Student: The target is the MioC protein from Tepidicella xavieri.

Target sequence: MHKSMKLKILVGTTTQTAECVAQAIQMDCADLVDDIEVVLMDGLGIDVFDEPALFLICCATYGSGDVPDNAQALYASLHEAPRYLGHVRYGVMSLGDQGSYPMTFAMGGRRFDEKLADLGAQRLGEVWTHDASSDVQPEESGVQWCRAWLAEVLADTAK

Starting minibinder: VLSKEEEREEVKRLAKRASKDPEFRKFFYKKSREYLRERQKKGGERFHFNENFKEILDEFLEEQQ

Tutor: Every structure and binding outcome here is predicted by computation, and none is measured.

Student: What does F49Y do in the binder's third helix?

Tutor: It gives a large predicted loss. F49 rests against target Q26 and M27, and with tyrosine the binder has no reliable placement. The swap adds only a hydroxyl, so this spot may lack room or a partner for a polar group.

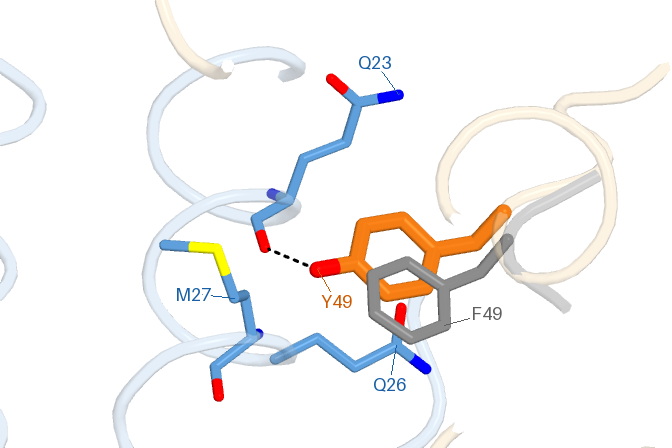
F49Y beside target Q23, Q26 and M27, with the old side chain gray, the new one orange and target residues blue. In every panel, a dashed line is a polar contact in that particular model; the text follows the consensus of the predictions, so the two can differ.

Student: What about R25A+F28Y+Y29L in the second helix?

Tutor: Predicted binding is sharply reduced. Originally, R25 forms salt bridges with target D28 and E140, F28 lies against target M27, and Y29 contacts target A24, E139 and E140, hydrogen bonding to the last. The variant has no dependable pose. Removing two polar anchors could explain that, but this step cannot separate the swaps.

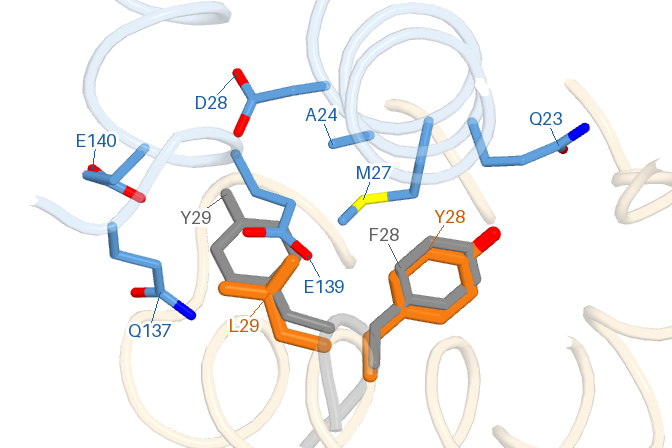
Y29L and F28Y laid onto the earlier pose, near target A24, M27, E139 and E140.

Student: And A15I in the first helix?

Tutor: That is predicted to be deleterious. A15 only grazes target M27 and A30. Isoleucine packs against that methionine, but binder S19, Y29 and Q40 lose their packing with target D28, E140 and Q16, respectively. The extra bulk may nudge the binder out of position.

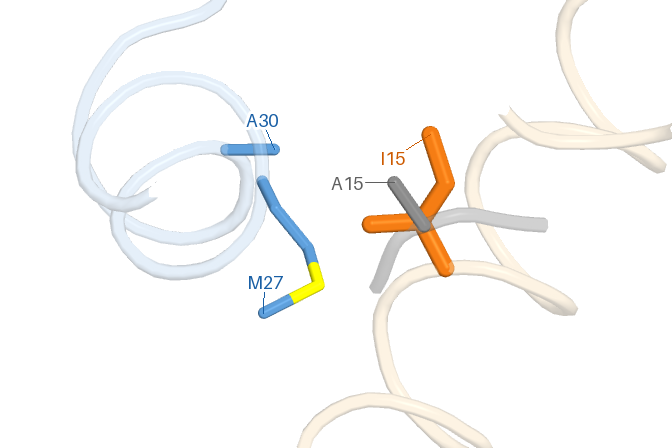
A15I beside target M27 and A30.

Student: How does F28P fare?

Tutor: The predicted loss is large. The ring that meets target M27 is gone, and no convincing complex emerges. Proline also lacks a backbone hydrogen bond donor, so it probably distorts the second helix.

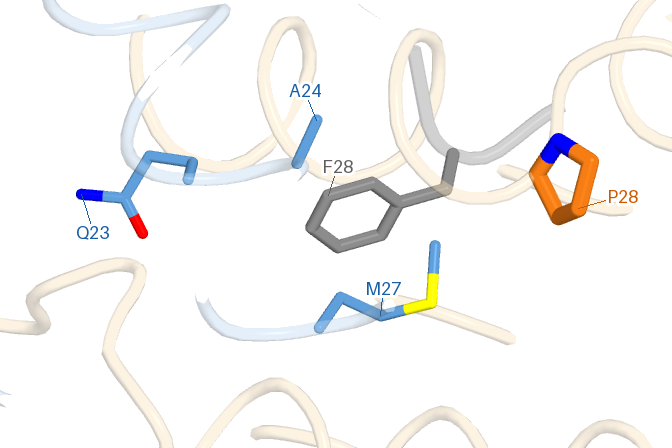
F28P laid onto the earlier pose, near target Q23, A24 and M27.

Student: What happens with F24N+R46H+F53A?

Tutor: Predicted binding is greatly reduced. F24 and F53 converge on target M27 from the second and third helices, while R46, in a loop, just brushes target L40. The variant cannot be placed with confidence. Stripping two rings from around a hydrophobic methionine is a plausible cause, though no swap is isolated.

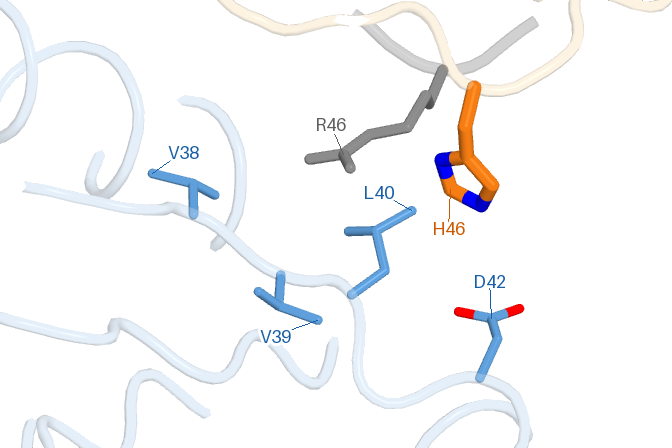
R46H laid onto the earlier pose, near target L40 and D42.

Student: What does F28W do?

Tutor: It brings a predicted loss. Tryptophan contacts target M27 just as phenylalanine does, so the contacts do not explain it. The larger ring may fit less comfortably.

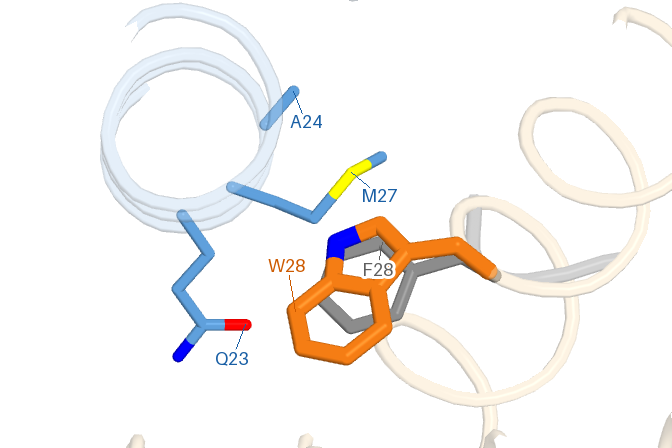
F28W beside target Q23, A24 and M27.

Student: And R17E+F28Y+L36I?

Tutor: Predicted binding is improved, and this replaces the starting design as the running best. Position 17, in the first helix, has no lasting target contact before or after. In the second helix, Y28 stays against target M27, and binder I36 keeps leucine's contacts with target Q16, E19 and C20 while adding Q23.

Nearby, Y29 moves its hydrogen bond from target E140 to D28 and reaches target V143. R25 loses its salt bridge to target E140, and K12 its packing against target D34. The second helix may sit better overall, but no single swap can take the credit.

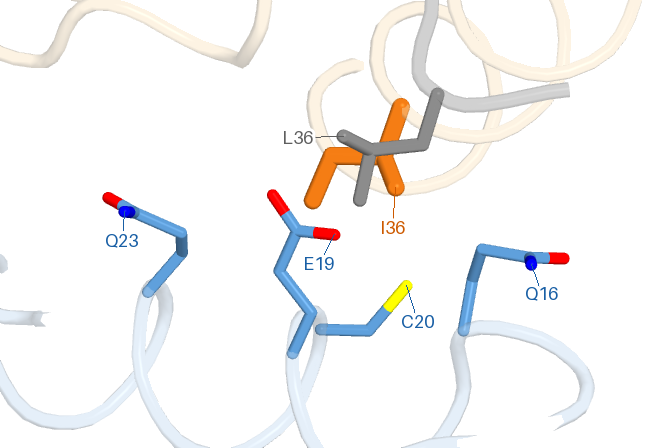
L36I beside target Q16, E19, C20 and Q23.

Student: From there, what does K16L+R25Y+F47Q do?

Tutor: It is predicted to be strongly deleterious. In the running best, first-helix K16 lies against target A30 and D31, R25 pairs with target D28, and loop residue F47 covers target Q23. No trustworthy pose remains. Losing two positive charges beside an acidic surface may matter, as may losing the loop's ring.

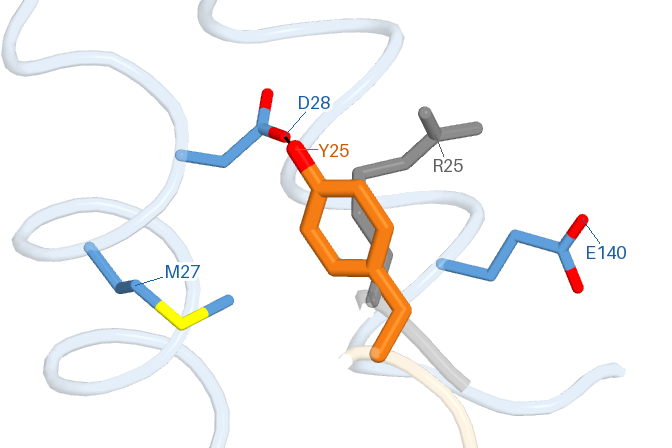
R25Y near target M27, D28 and E140.

Student: What about A15E?

Tutor: A large predicted loss follows. Where alanine skims target M27 and A30, glutamate presses on A30. Binder K16 loses its contact with that residue, while R25 gains one with target M27. A negative charge probably suits this acidic neighborhood poorly, and together with A15I, this suggests that position 15 needs to stay small.

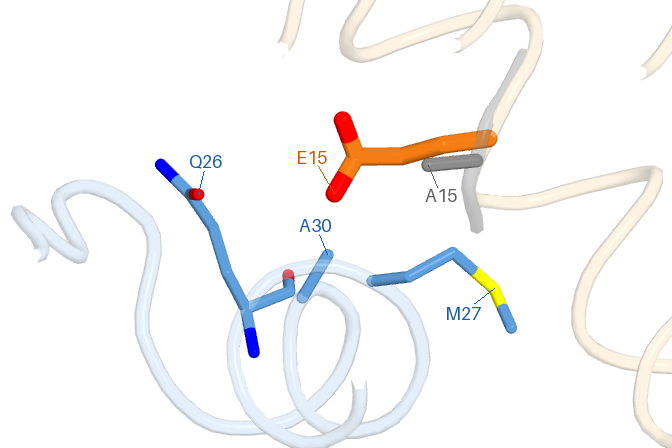
A15E beside target Q26, M27 and A30.

Student: How does K54M in the third helix fare?

Tutor: Predicted binding is essentially unchanged. Neither lysine nor methionine makes steady contact with the target, and the swap is not carried forward.

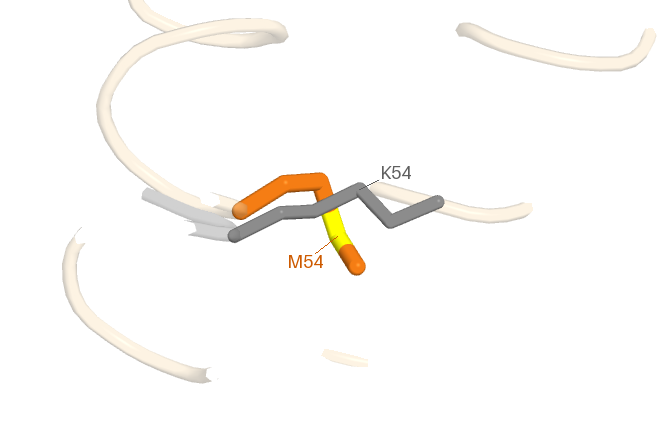
K54M, with no target residue close enough to draw.

Student: And Y29T+I36V+R37Y, all in the binder's second helix?

Tutor: That step gives a large predicted loss. Y29 spans target A24, E139, E140 and V143 and hydrogen bonds to target D28. Binder I36 sits against target Q16, E19, C20 and Q23, while R37 lightly touches target T15 and T17. The variant's placement is uncertain. Shorter side chains at 29 and 36 may leave both patches underfilled, though R37Y could contribute.

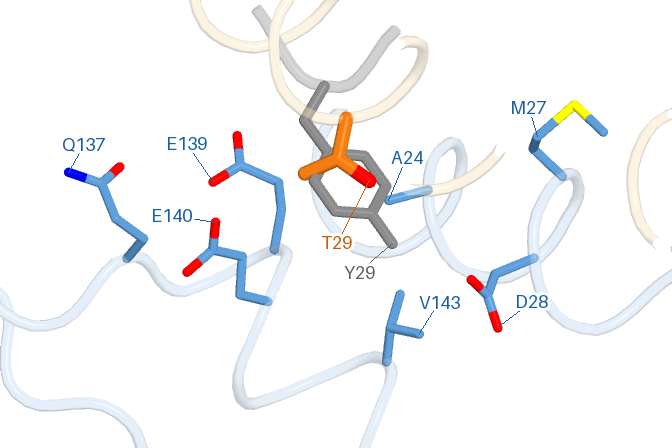
Y29T near target A24, D28, E139, E140 and V143.

Student: What does N50Y do in the third helix?

Tutor: It gives a large predicted gain and joins the running best. N50 has no stable target contact, whereas tyrosine just reaches target Q26 and the target's own I36. Binder K12 gains a salt bridge with target D34, although binder E9 also comes near that like charge. The ring may help settle the edge of the interface, but such light contacts only partly explain so large a change.

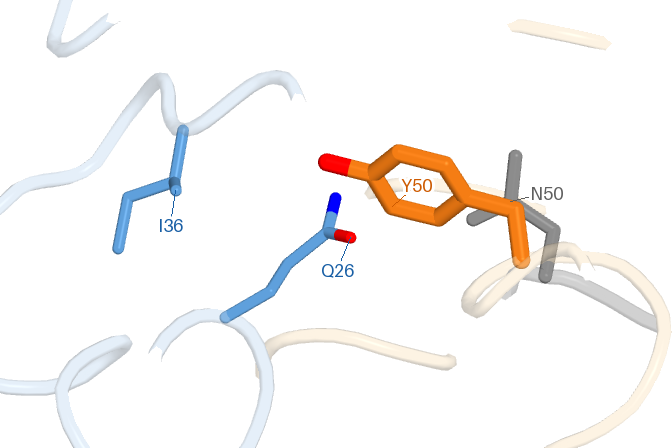
N50Y beside target Q26 and I36.

Student: What does K54M do on this background?

Tutor: Here predicted binding is reduced. Again, neither residue steadily touches the target, so the contacts offer no explanation. A swap that looks neutral in one design need not stay neutral in another.

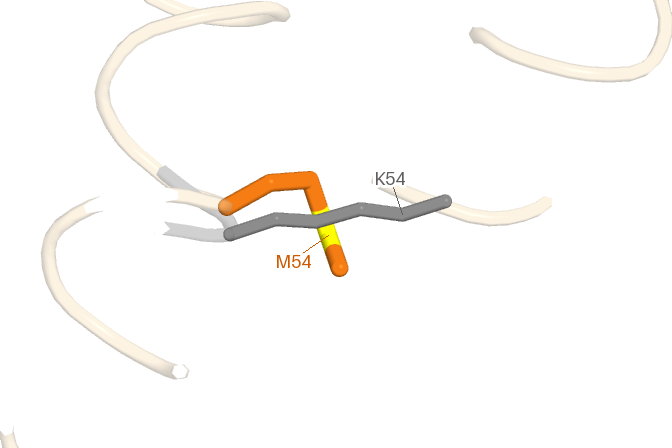
K54M, with no target residue near enough to show.

Student: How about Y29R?

Tutor: It is predicted to be highly deleterious. Arginine keeps contact with target A24 and E139 and replaces the hydrogen bond to target D28 with a salt bridge, but gives up target E140 and V143. R25 gains packing against target D28, while K12 loses both its bonds to target D34 and E9 moves away from that residue. Charge pairing apparently cannot replace the ring's broad packing.

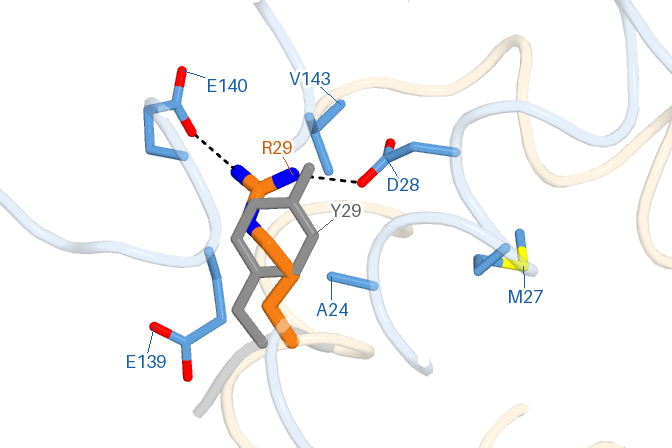
Y29R beside target A24, D28, E139, E140 and V143.

Student: And Y29N+R33L+F49T?

Tutor: Predicted binding is severely reduced. The step removes the Y29 ring, the F49 ring beside target Q26 and M27, and second-helix R33, which touches target C20 and forms a salt bridge with target E139. With no reliable pose and three anchors changed together, their shares of the loss are unknown.

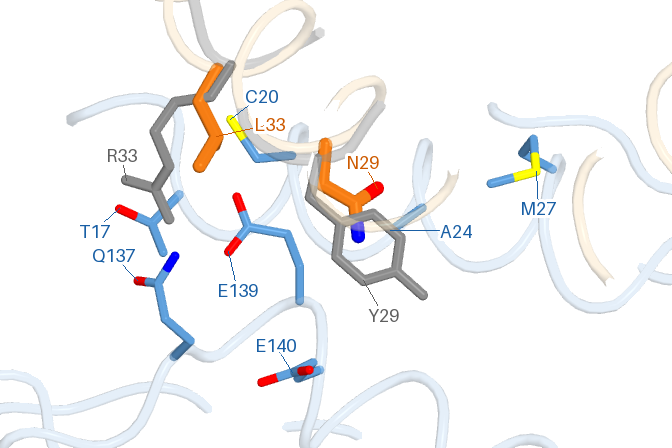
Y29N and R33L laid onto the earlier pose, near target C20, A24, E139 and E140.

Student: What happens with Y28W?

Tutor: The result is a predicted loss. Tryptophan stays against target M27 and adds a hydrogen bond to the backbone of target Q23. S19 and R25 gain packing on target D28, and R25 on target M27 too. However, K12 loses its hydrogen bond and salt bridge to target D34, and E9 also draws away. As with F28W, the bigger ring may fit less well, despite the added contacts.

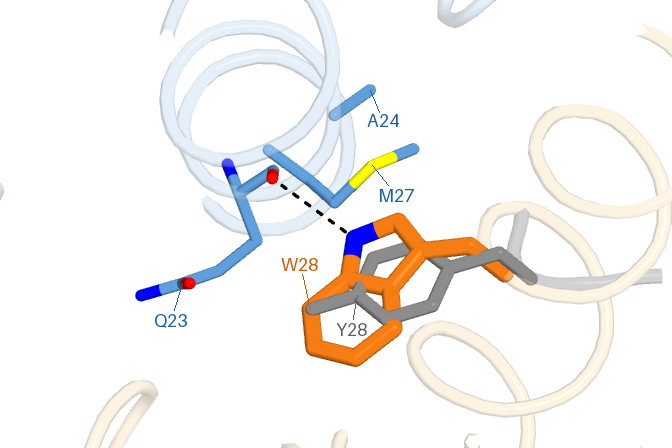
Y28W beside target Q23, A24 and M27.

Student: What about P22E, early in the second helix?

Tutor: It is predicted to be about neutral. Neither proline nor glutamate holds a contact with the target, and the running best keeps proline.

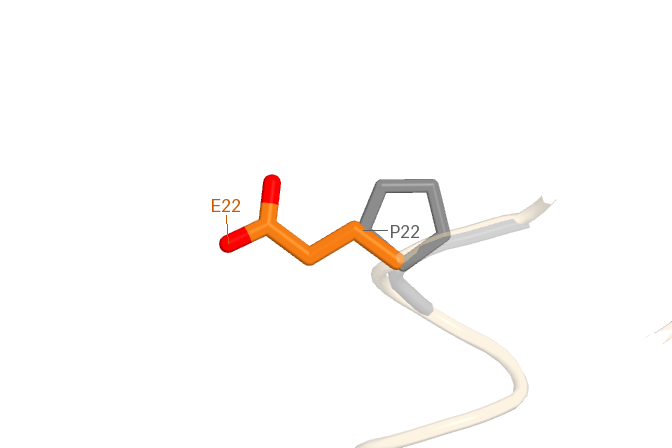
P22E, with no target residue within drawing range.

Student: And Y28M?

Tutor: Predicted binding is greatly reduced. Methionine still meets target M27, but binder I36 loses contact with target Q23. A flexible chain may support this region less well than a flat, six-membered ring.

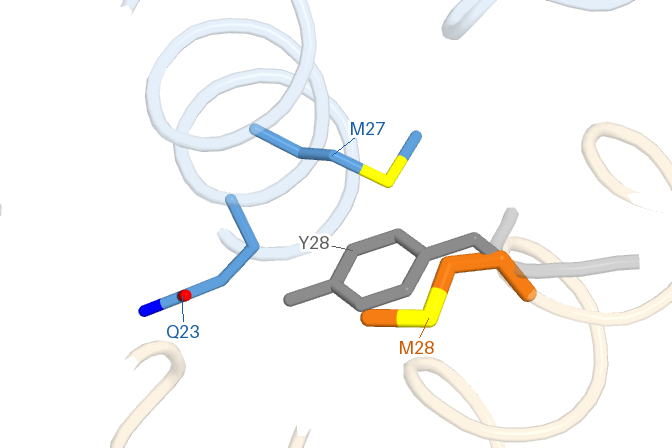
Y28M beside target Q23 and M27.

Student: Which design comes out best overall?

Tutor: It carries R17E+F28Y+L36I+N50Y, with a confidently modelled interface and a large predicted gain over the start.

Final sequence: VLSKEEEREEVKRLAKEASKDPEFRKFYYKKSREYIRERQKKGGERFHFYENFKEILDEFLEEQQ

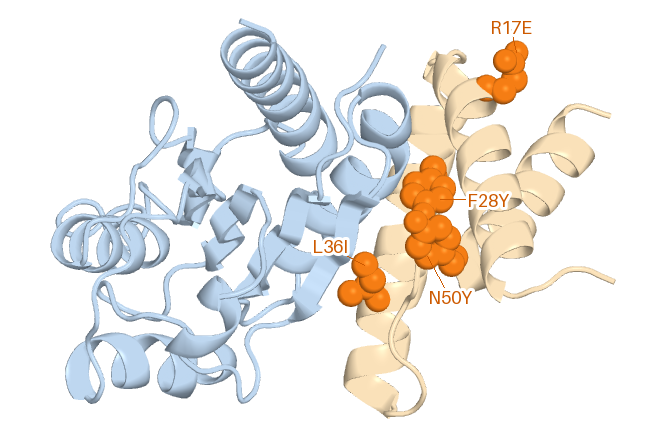
The final complex, with the target pale blue, the binder pale orange and side chains that differ from the start as orange spheres.

Student: What does this target want from a binder?

Tutor: The predictions favor an aromatic cluster around target M27, with phenylalanines at binder positions 24, 49 and 53 and tyrosine or phenylalanine at 28. They favor tyrosine at 29 for broad packing plus a hydrogen bond, and a branched hydrophobic residue at 36, isoleucine in the best design. Tyrosine at 50, on the rim, is the only swap with a predicted gain of its own.

Around that core, the favored design sets positive side chains against the target's acids: binder K12 and K16 against target D34, R25 against target D28, and R33 against target E139. None of those binder residues is swapped alone, so their individual worth is less certain.

The predictions disfavor bulk or negative charge at binder position 15, proline, methionine or tryptophan at 28, arginine at 29 and tyrosine at 49, as well as combinations that strip away interface rings and positive charges.